Engineer: The target is the molybdopterin synthase sulfur carrier subunit, from bacteria.
Target sequence: MIVKLLVFGIFTDIFGANQVDFELPTPINVGQLKAFIAKKFPQTEALNFAIAVDETYADDDLIINENQIIALIPPVSGG
Starting antibody Fv, heavy and light chains: VH: QVQLQQSGSEMARPGASVKLPCKASGDSLTDVATHWVKQRHGHGPEWIGNIDPGSGYTNYAEKFKNKVTLTVDRSSRTVYMHLSRLTSEDSAVYYCTRRIISEGKDYWGQGTSLTVSS VL: DILMTQTPLSLPVSLGDQASISCRSSQNLLDYEGNYQLEWYLQRPGQSPKLLIYKASNRASGVPDRFSGSGSGTDFTLKISRVEAEDLGIYYCFQTFSIPLTFGGGTKLEIK

Backbone model:
């Protein structure tokens, strides 16, 4: 399935844009997505981040559906 | 400091294929995407696509999907751009670049001048 | 695809003049963090492009403070307060909001 992935901070440099279309295996939940990203992009393993689905923070058990917008939210850093 | 080393000039005949290297050297704590840019003489640059050097994950502009393939050799820290079915329209300077925008830094190769002629 | 339109195409100046270059995008470049994904590059004759401004208004490393970027939504401006000879060349805006990444058509800064 194809989802729109929104990325911020260093993730923008790693993925090469602020938004990308990203092909995911199905079925997949948020926890599995985090593991998939860490495997695909090993440089992200040390980065702590949360997942938002359609602008709402999501628990690891949430199933991801086609055409949803997924955001990789880095930890709040100052400000 | 990251340096991106490209070949200076490449010659090819119409219908052939060519493989352009972009070798990264110097210290880097985080591998970021390598972007490729085409610039025909007298024209502005065009973004071709990018590749993550760690995973090989790629993105392409639609215009280039059937012309360009990006690959990475991690052991040599070299990204390759393969151009196929060359025509005179492929004659251009091709740049590779890495951007670390969080640090306000960009690194560019010197460009490879590709000439496609019979 | 996001279309990037620059004006003017050519900007003749005398050294020491102020210069102002405009870039308009076909859609809003604001990300969810409140940053505009808009960059400015200078390409001097015979050289690779070089980053001047990122996130619409932040100067890149080593860029003199006579360069400033501004704008919001779809309208962006690069200003040079006192043009020096090293500033001559072609300026490009560049959006990094979404793939494909796209450049503006360029603005040539040249001597009158």
């Amino acid at each position: 399935m194809i989802v729109k992935l929104l990325v911020f901070g260093i993730f923008t440099d790693i993925f090469g844009a602020n938004q990308v279309d990203f092909e995911l295996p199905t079925p997949i939940n948020v926890g599995q997505l985090k593991a998939f990203i860490a495997k695909k992009f090993p440089q992200t393993e040390a980065l702590n981040f949360a997942i938002a689905v359609d602008e709402t923070y999501a628990d690891d058990d949430l199933i991801i559906n086609e055409n949803q917008i997924i955001a990789l939210i880095p930890p709040v850093s100052g400000g | 400091q990251v340096q991106l080393q490209q070949s200076g000039s490449e010659m090819a005949r119409p219908g052939a294929s060519v493989k352009l290297p972009c070798k990264a050297s110097g210290d880097s704590l985080t591998d970021v995407a390598t972007h490729w840019v085409k610039q025909r003489h007298g024209h502005g640059p065009e973004w071709i696509g990018n590749i993550d050097p760690g995973s090989g994950y790629t993105n392409y502009a639609e215009k280039f999907k059937n012309k360009v393939t990006l690959t990475v050799d991690r052991s040599s820290r070299t990204v390759y751009m393969h151009l196929s079915r060359l025509t005179s329209e492929d004659s251009a300077v091709y740049y590779c670049t890495r951007r670390i925008i969080s640090e306000g830094k960009d690194y560019w190769g010197q460009g490879t001048s590709l000439t496609v002629s019979s | 695809d996001i279309l990037m339109t620059q004006t003017p195409l050519s900007l003749p100046v005398s050294l020491g003049d102020q210069a102002s270059i405009s870039c308009r995008s076909s859609q809003n470049l604001l990300d969810y963090e409140g940053n505009y994904q808009l960059e400015w590059y200078l390409q001097r004759p015979g050289q690779s492009p070089k980053l001047l401004i990122y996130k619409a208004s932040n100067r890149a490393s080593g860029v003199p403070d006579r360069f400033s970027g501004s704008g919001s939504g779809t309208d962006f401006t690069l200003k040079i307060s006192r043009v020096e000879a090293e500033d001559l060349g072609i300026y490009y805006c560049f959006q990094t909001f979404s793939i494909p990444l796209t450049f503006g058509g360029g603005t040539k800064l040249e001597i009158k």
Every structure and binding effect discussed here is calculated; none is measured. With residues numbered straight along each chain, what does the first mutant do to affinity for the target: lysine in place of heavy-chain Tyr57, glycine in place of light-chain Ser98 and valine in place of light-chain Ile99?

Analyst: It lowers it, by prediction, so the baseline stays as it is. Tyr57 sits in the heavy chain's second binding loop, CDR-H2; the other two are in the light chain's third, CDR-L3. Neither version docks with confidence, so no contacts can be compared. Lysine swaps an aromatic ring for a positive charge, which may be part of the cost, but three changes come together.

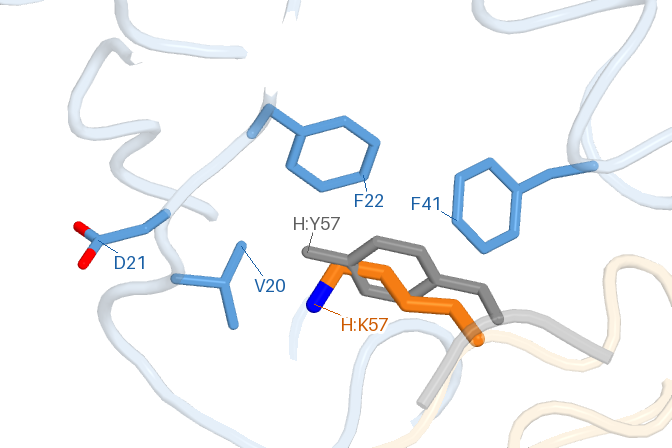
Lysine in place of heavy-chain Tyr57, with the old side chain in gray, the new one in orange and the target's Val20, Asp21, Phe22 and Phe41 in blue. Dashes in these pictures mark polar contacts in a single prediction; the text counts only contacts that most of the models share.

Engineer: Is binding gained or reduced with glutamate in place of light-chain Asp31 and proline in place of light-chain Ser98?

Analyst: Reduced, the model predicts, and neither change is kept. Asp31 is in CDR-L1 and Ser98 in CDR-L3. Glutamate keeps the negative charge on a longer side chain, while proline stiffens the backbone. The stiffening may hurt, but no reliable contacts exist before or after to test that.

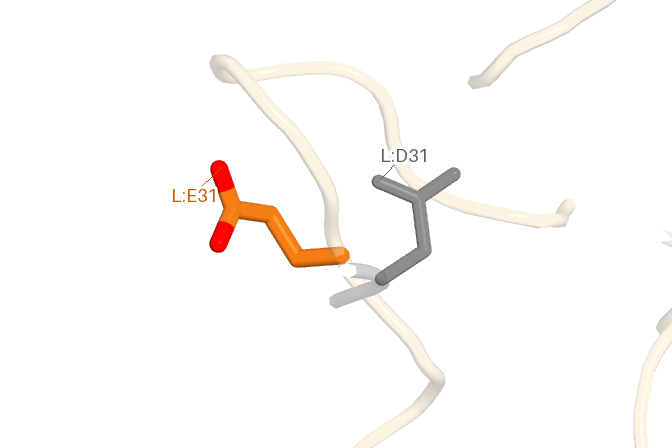
Glutamate in place of light-chain Asp31, with the old binder laid onto the new pose and no target residue close enough to be drawn.

Engineer: True or false: relative to the baseline, leucine in place of heavy-chain Asp52, asparagine in place of light-chain Gln37 and leucine in place of light-chain Phe97 would together favor binding.

Analyst: False; predicted binding is about the same, and the baseline stands. Position 52 is in CDR-H2, 37 in CDR-L1 and 97 in CDR-L3. The Asp52 change trades a charge for a greasy side chain, yet with the docking still unsettled, nothing shows what either residue faces. Opposing effects could also cancel.

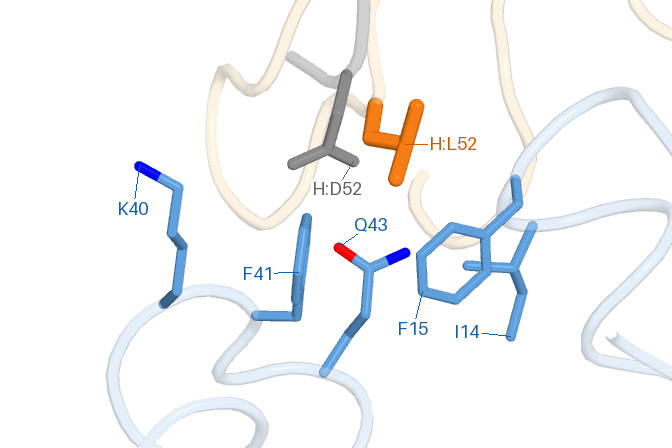
Leucine in place of heavy-chain Asp52, near the target's Ile14, Phe15, Lys40, Phe41 and Gln43.

Engineer: Does the mutant with isoleucine in place of heavy-chain Val32 and leucine in place of light-chain Phe97 retain less affinity than the baseline?

Analyst: No, it is predicted to retain about the same; neither change carries forward. In CDR-H1, isoleucine is only slightly larger than valine, so a small effect is plausible. In CDR-L3, leucine stays hydrophobic but loses the aromatic ring. The contacts remain undefined for both.

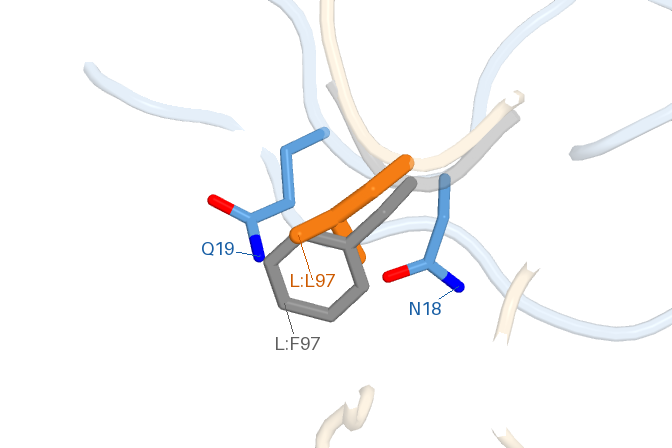
Leucine in place of light-chain Phe97, near the target's Asn18 and Gln19.

Engineer: Verdict on proline in place of heavy-chain Ala33, leucine in place of heavy-chain Asp52 and leucine in place of light-chain Phe97?

Analyst: Detrimental, by prediction, and the baseline is unchanged. The two leucines also appear in an earlier mutant that holds steady, so proline in CDR-H1 is a suspect: its rigidity may not suit this version of the binder. That is tentative, since the earlier mutant also changes Gln37 and neither has a trustworthy interface.

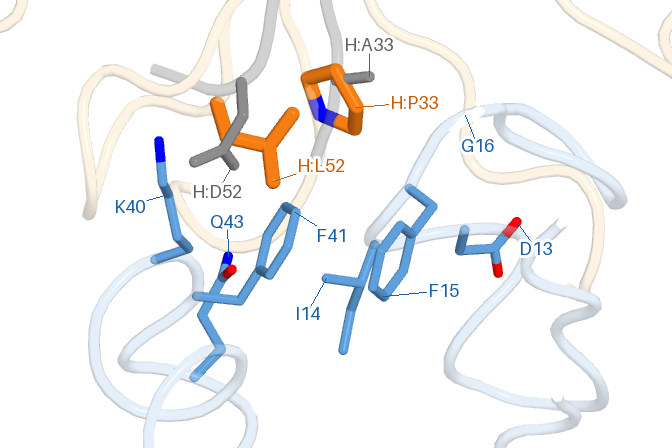
Proline in place of heavy-chain Ala33 and leucine in place of heavy-chain Asp52, near the target's Asp13, Ile14, Phe15, Gly16, Lys40, Phe41 and Gln43.

Engineer: What do phenylalanine in place of heavy-chain Asp31, aspartate in place of heavy-chain Ser55 and tyrosine in place of heavy-chain Arg99 do to affinity?

Analyst: Nothing meaningful; the predicted affinity holds steady and the baseline stays. One change falls in each heavy-chain loop, in order. Together they remove one negative charge, add another and remove a positive one. With no dependable placement on the target, the contacts can't say why this nets out flat.

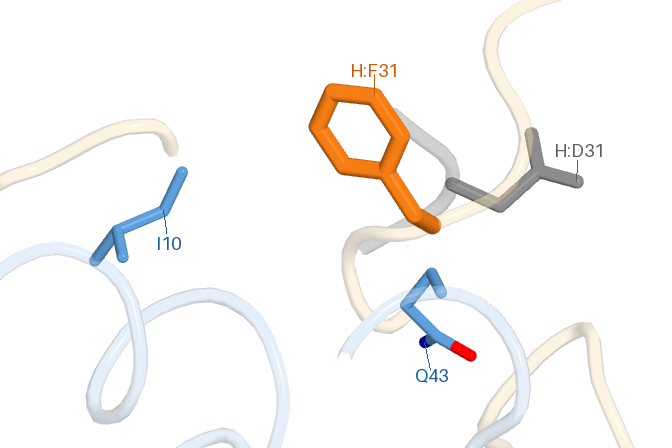
Phenylalanine in place of heavy-chain Asp31, near the target's Ile10 and Gln43.

Engineer: Is binding gained or reduced with isoleucine in place of heavy-chain Val32 and asparagine in place of light-chain Ser98?

Analyst: Neither; it is predicted to be about unchanged, and the baseline remains. The CDR-H1 change is again a small hydrophobic enlargement. In CDR-L3, asparagine is bigger than serine but still polar and uncharged. Such mild swaps may simply matter little, though the interface is still unresolved.

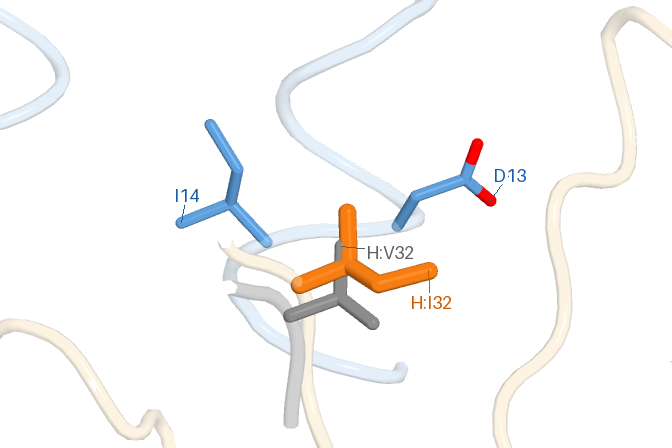
Isoleucine in place of heavy-chain Val32, near the target's Asp13 and Ile14.

Engineer: True or false: threonine in place of heavy-chain His35, methionine in place of light-chain Tyr32 and tyrosine in place of light-chain Phe97 would favor binding relative to the baseline.

Analyst: False; the mutant is predicted to disfavor binding, so nothing carries over. His35 is in CDR-H1, Tyr32 in CDR-L1 and Phe97 in CDR-L3. Two rings are lost, and a third gains a hydroxyl. No contact is defined well enough to show which change costs most.

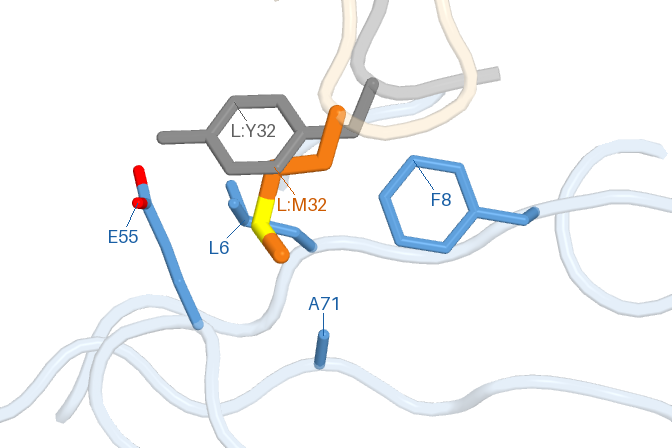
Methionine in place of light-chain Tyr32, near the target's Leu6, Phe8, Glu55 and Ala71.

Engineer: Does the mutant with glutamate in place of light-chain Tyr32 and leucine in place of light-chain Phe97 retain less affinity than the baseline?

Analyst: No, it is predicted to hold more, and both changes enter the baseline. Contacts now become readable: Glu32 grazes the target's Leu6, and the backbone of Leu97 hydrogen-bonds to the target's Asn18. Leu97 brings no gain in its earlier combinations, so the smaller, charged Glu32 may matter more, but it is never tested alone.

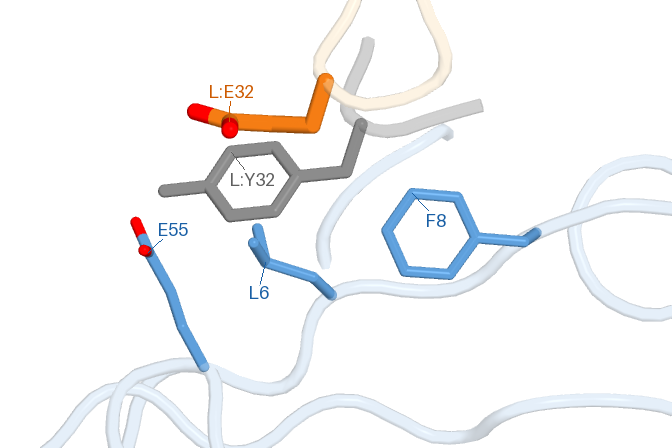
Glutamate in place of light-chain Tyr32, near the target's Leu6, Phe8 and Glu55.

Engineer: Verdict on alanine in place of heavy-chain Asn59 and aspartate in place of light-chain Thr96?

Analyst: Strongly detrimental, by prediction; the baseline is retained. In it, Asn59 of CDR-H2 lightly touches the target's Phe15 and Ala17, and the backbone of Thr96 in CDR-L3 hydrogen-bonds to the target's Asn18. The mutant no longer docks convincingly, so both contacts go. Aspartate's new negative charge may disturb that loop, but the two changes can't be separated.

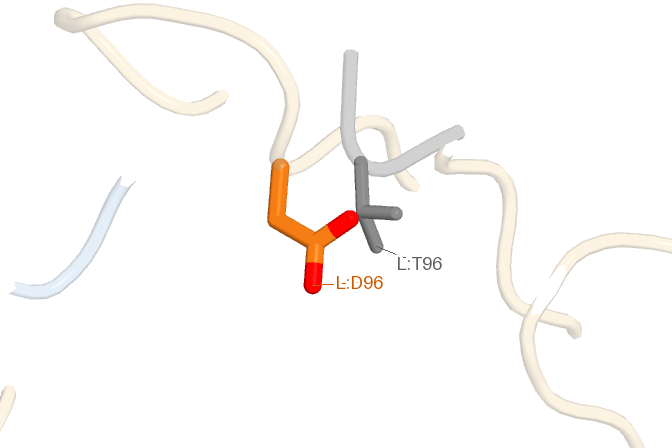
Aspartate in place of light-chain Thr96, with no target residue close enough to be drawn.

Engineer: What do valine in place of heavy-chain Asn59, serine in place of heavy-chain Arg99 and leucine in place of heavy-chain Ile100 do to affinity?

Analyst: They lower it sharply, by prediction, and the baseline stays put. Before the changes, Asn59 brushes the target's Phe15 and Ala17, Arg99 in CDR-H3 skims its Asp13, and Ile100 lightly meets its Ile10 and Asp13. None of this survives with confidence. Losing a positive charge near Asp13 is one plausible cost among three changes.

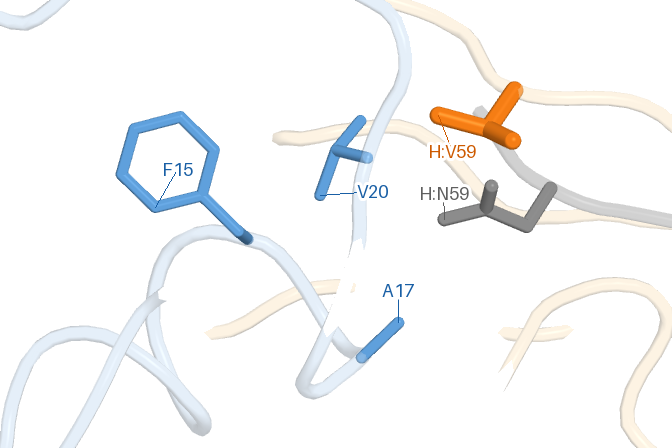
Valine in place of heavy-chain Asn59, near the target's Phe15, Ala17 and Val20.

Engineer: Is binding gained or reduced with tyrosine in place of heavy-chain Ser55, threonine in place of heavy-chain Arg99 and leucine in place of heavy-chain Ile101?

Analyst: Reduced, by a large predicted margin, so all three are dropped. In the baseline, Ser55 of CDR-H2 nestles against the target's Lys40 and Phe41, Arg99 lightly touches its Asp13, and the backbone of Ile101 hydrogen-bonds to that same aspartate. The mutant has no reliable docking. Bulky tyrosine may crowd the spot serine fills, though Arg99's lost charge is an equally open explanation.

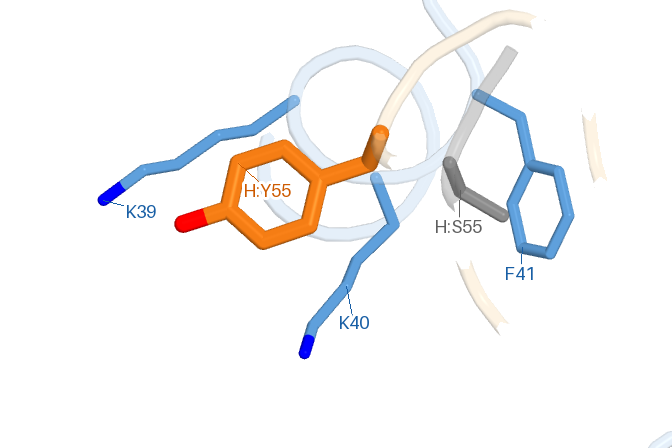
Tyrosine in place of heavy-chain Ser55, near the target's Lys39, Lys40 and Phe41.

Engineer: True or false: proline in place of heavy-chain Ala33, lysine in place of heavy-chain Ile101 and lysine in place of heavy-chain Glu103 would favor binding relative to the baseline.

Analyst: True, and the predicted gain is large; all three join the baseline. Ala33's backbone hydrogen bonds with the target's Asp13 and Ile14 give way to Pro33 packing against Ile14. Lys101 keeps the backbone hydrogen bond to Asp13, adds a side-chain one to the target's Asn18, and lies against its Thr12, Gly16 and Ala17. Position 103 has no steady contact either way. The binder also shifts: Ser55 now hydrogen-bonds to Lys40's backbone and Tyr57 reaches Phe22, while Thr30, Val32 and Asn50 lose contacts. Lysine's long, polar side chain probably helps at 101, but the share of each change is unknown.

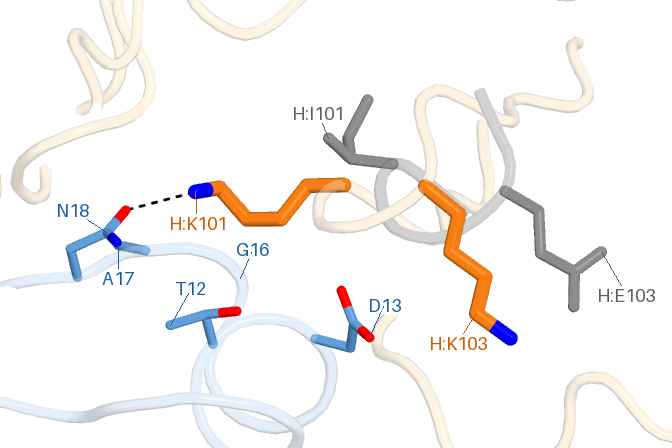
Lysine in place of heavy-chain Ile101 and of heavy-chain Glu103, with the old binder laid onto the new pose, near the target's Thr12, Asp13, Gly16, Ala17 and Asn18.

Engineer: Does the mutant with threonine in place of heavy-chain Ser102, serine in place of light-chain Asp31 and glutamate in place of light-chain Gln37 retain less affinity than the baseline?

Analyst: No, it is predicted to retain more, and the three changes are kept. Thr102 preserves serine's backbone and side-chain hydrogen bonds to the target's Asp13 and also packs against it, plausibly through its extra methyl group. Ser31 gives up Asp31's hydrogen bond to the target's Asn18 but still packs there, as does Glu37 in place of glutamine. Light-chain Ile99 gains a backbone hydrogen bond with the target's Gln19. No single change can claim the gain.

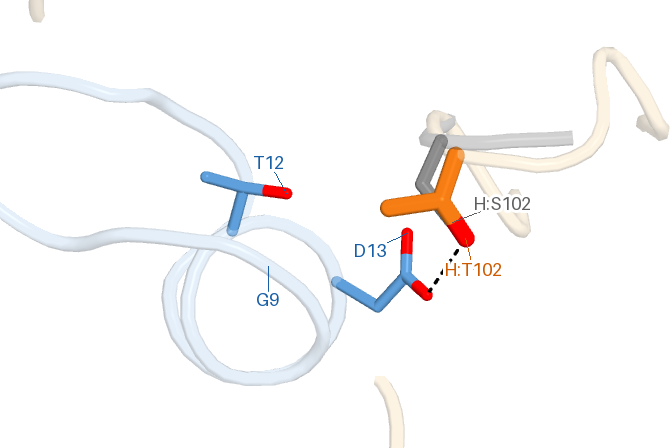
Threonine in place of heavy-chain Ser102, near the target's Gly9, Thr12 and Asp13.

Engineer: Verdict on arginine in place of heavy-chain Ile100 and leucine in place of light-chain Ile99?

Analyst: Beneficial, by prediction, and both become part of the baseline. Ile100 only brushes the target's Asp13; Arg100 packs against it and forms a salt bridge. Leu99 still covers the target's Ala17 and Val20 but loses the backbone hydrogen bond with Gln19, and Lys101 no longer packs on Gly16. The new pairing of opposite charges likely outweighs these losses, though the changes are tested only together.

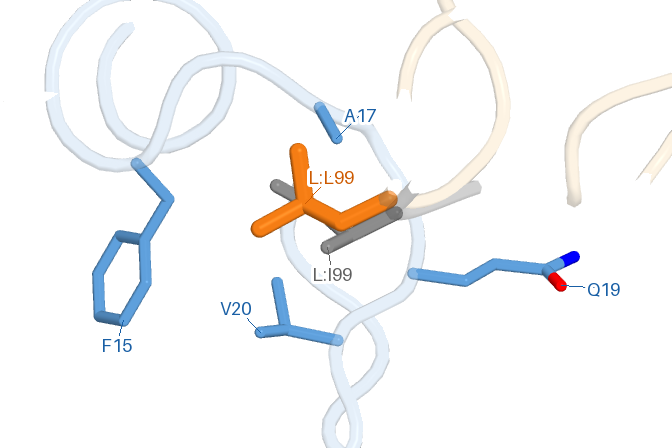
Leucine in place of light-chain Ile99, near the target's Phe15, Ala17, Gln19 and Val20.

Engineer: What do leucine in place of heavy-chain Asp52 and isoleucine in place of light-chain Leu99 do to affinity?

Analyst: They lower it greatly, by prediction, so neither is adopted. Asp52 packs on the target's Phe41 and hydrogen-bonds to its Gln43; Leu52 keeps only the packing. Ile99 still covers Ala17 and Val20 and regains the backbone hydrogen bond with Gln19, and Lys101 packs on Gly16 again. Against that, Ser31 loses its packing on the target's Asn18 and Glu37 its hydrogen bond there. Leucine's inability to replace Asp52's polar contact is the likelier problem, but the pair is not separated.

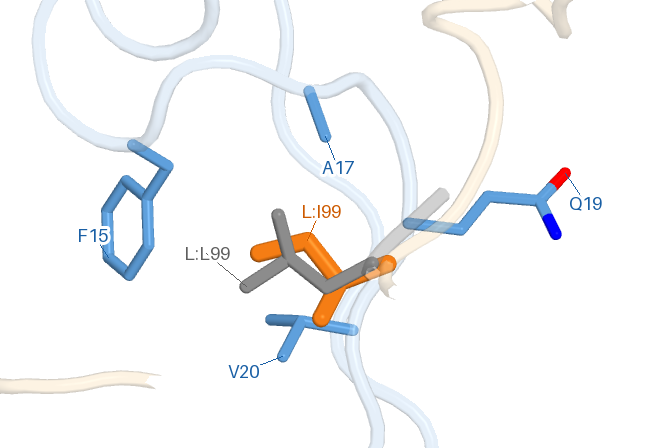
Isoleucine in place of light-chain Leu99, near the target's Phe15, Ala17, Gln19 and Val20.

Engineer: Which design ends up best, and what does it teach?

Analyst: The baseline from the arginine-100 mutant is the overall best, predicted to bind far better than the start.
Final design, heavy and light chains: VH: QVQLQQSGSEMARPGASVKLPCKASGDSLTDVPTHWVKQRHGHGPEWIGNIDPGSGYTNYAEKFKNKVTLTVDRSSRTVYMHLSRLTSEDSAVYYCTRRRKTKGKDYWGQGTSLTVSS VL: DILMTQTPLSLPVSLGDQASISCRSSQNLLSEEGNYELEWYLQRPGQSPKLLIYKASNRASGVPDRFSGSGSGTDFTLKISRVEAEDLGIYYCFQTLSLPLTFGGGTKLEIK

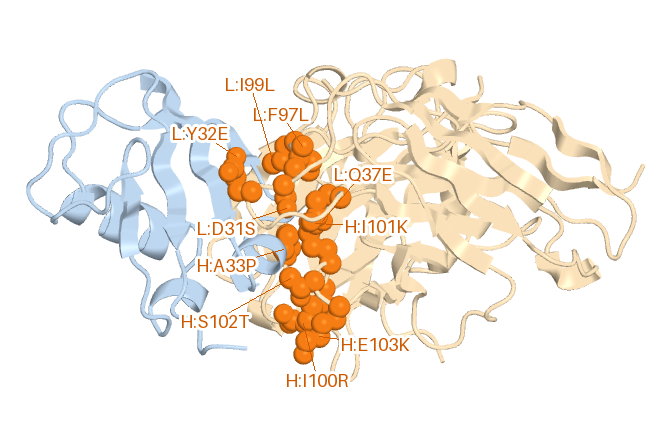
The whole final complex, with the target in pale blue, the binder in pale orange and the side chains that differ from the start as orange spheres.

Analyst: The predictions favor a heavy chain that meets the target's Asp13 with positive charge and hydrogen bonding: Arg100 for the salt bridge, Thr102 beside it, and a long polar Lys101 that also reaches Asn18. In CDR-H2, they favor polar Asp52 for Gln43, small Ser55 against Lys40 and Pro42, and aromatic Tyr57 over Phe22, Lys40 and Phe41. Pro33 packs on Ile14 in the best design, yet it also appears in a weaker early mutant, so its value depends on context.

On the light chain, Leu99 covers Ala17 and Val20; isoleucine makes the same packing. Leu97 pairs through its backbone with Asn18 and Gln19, while Glu32 lies against Leu6 and Phe8, and Ser31 and Glu37 against Asn18.

What to avoid is less certain, because every change is tested in company. The predictions caution against leucine at heavy-chain 52 once the binder is well docked, tyrosine at 55, lysine at 57, alanine or valine at 59, and aspartate at light-chain 96.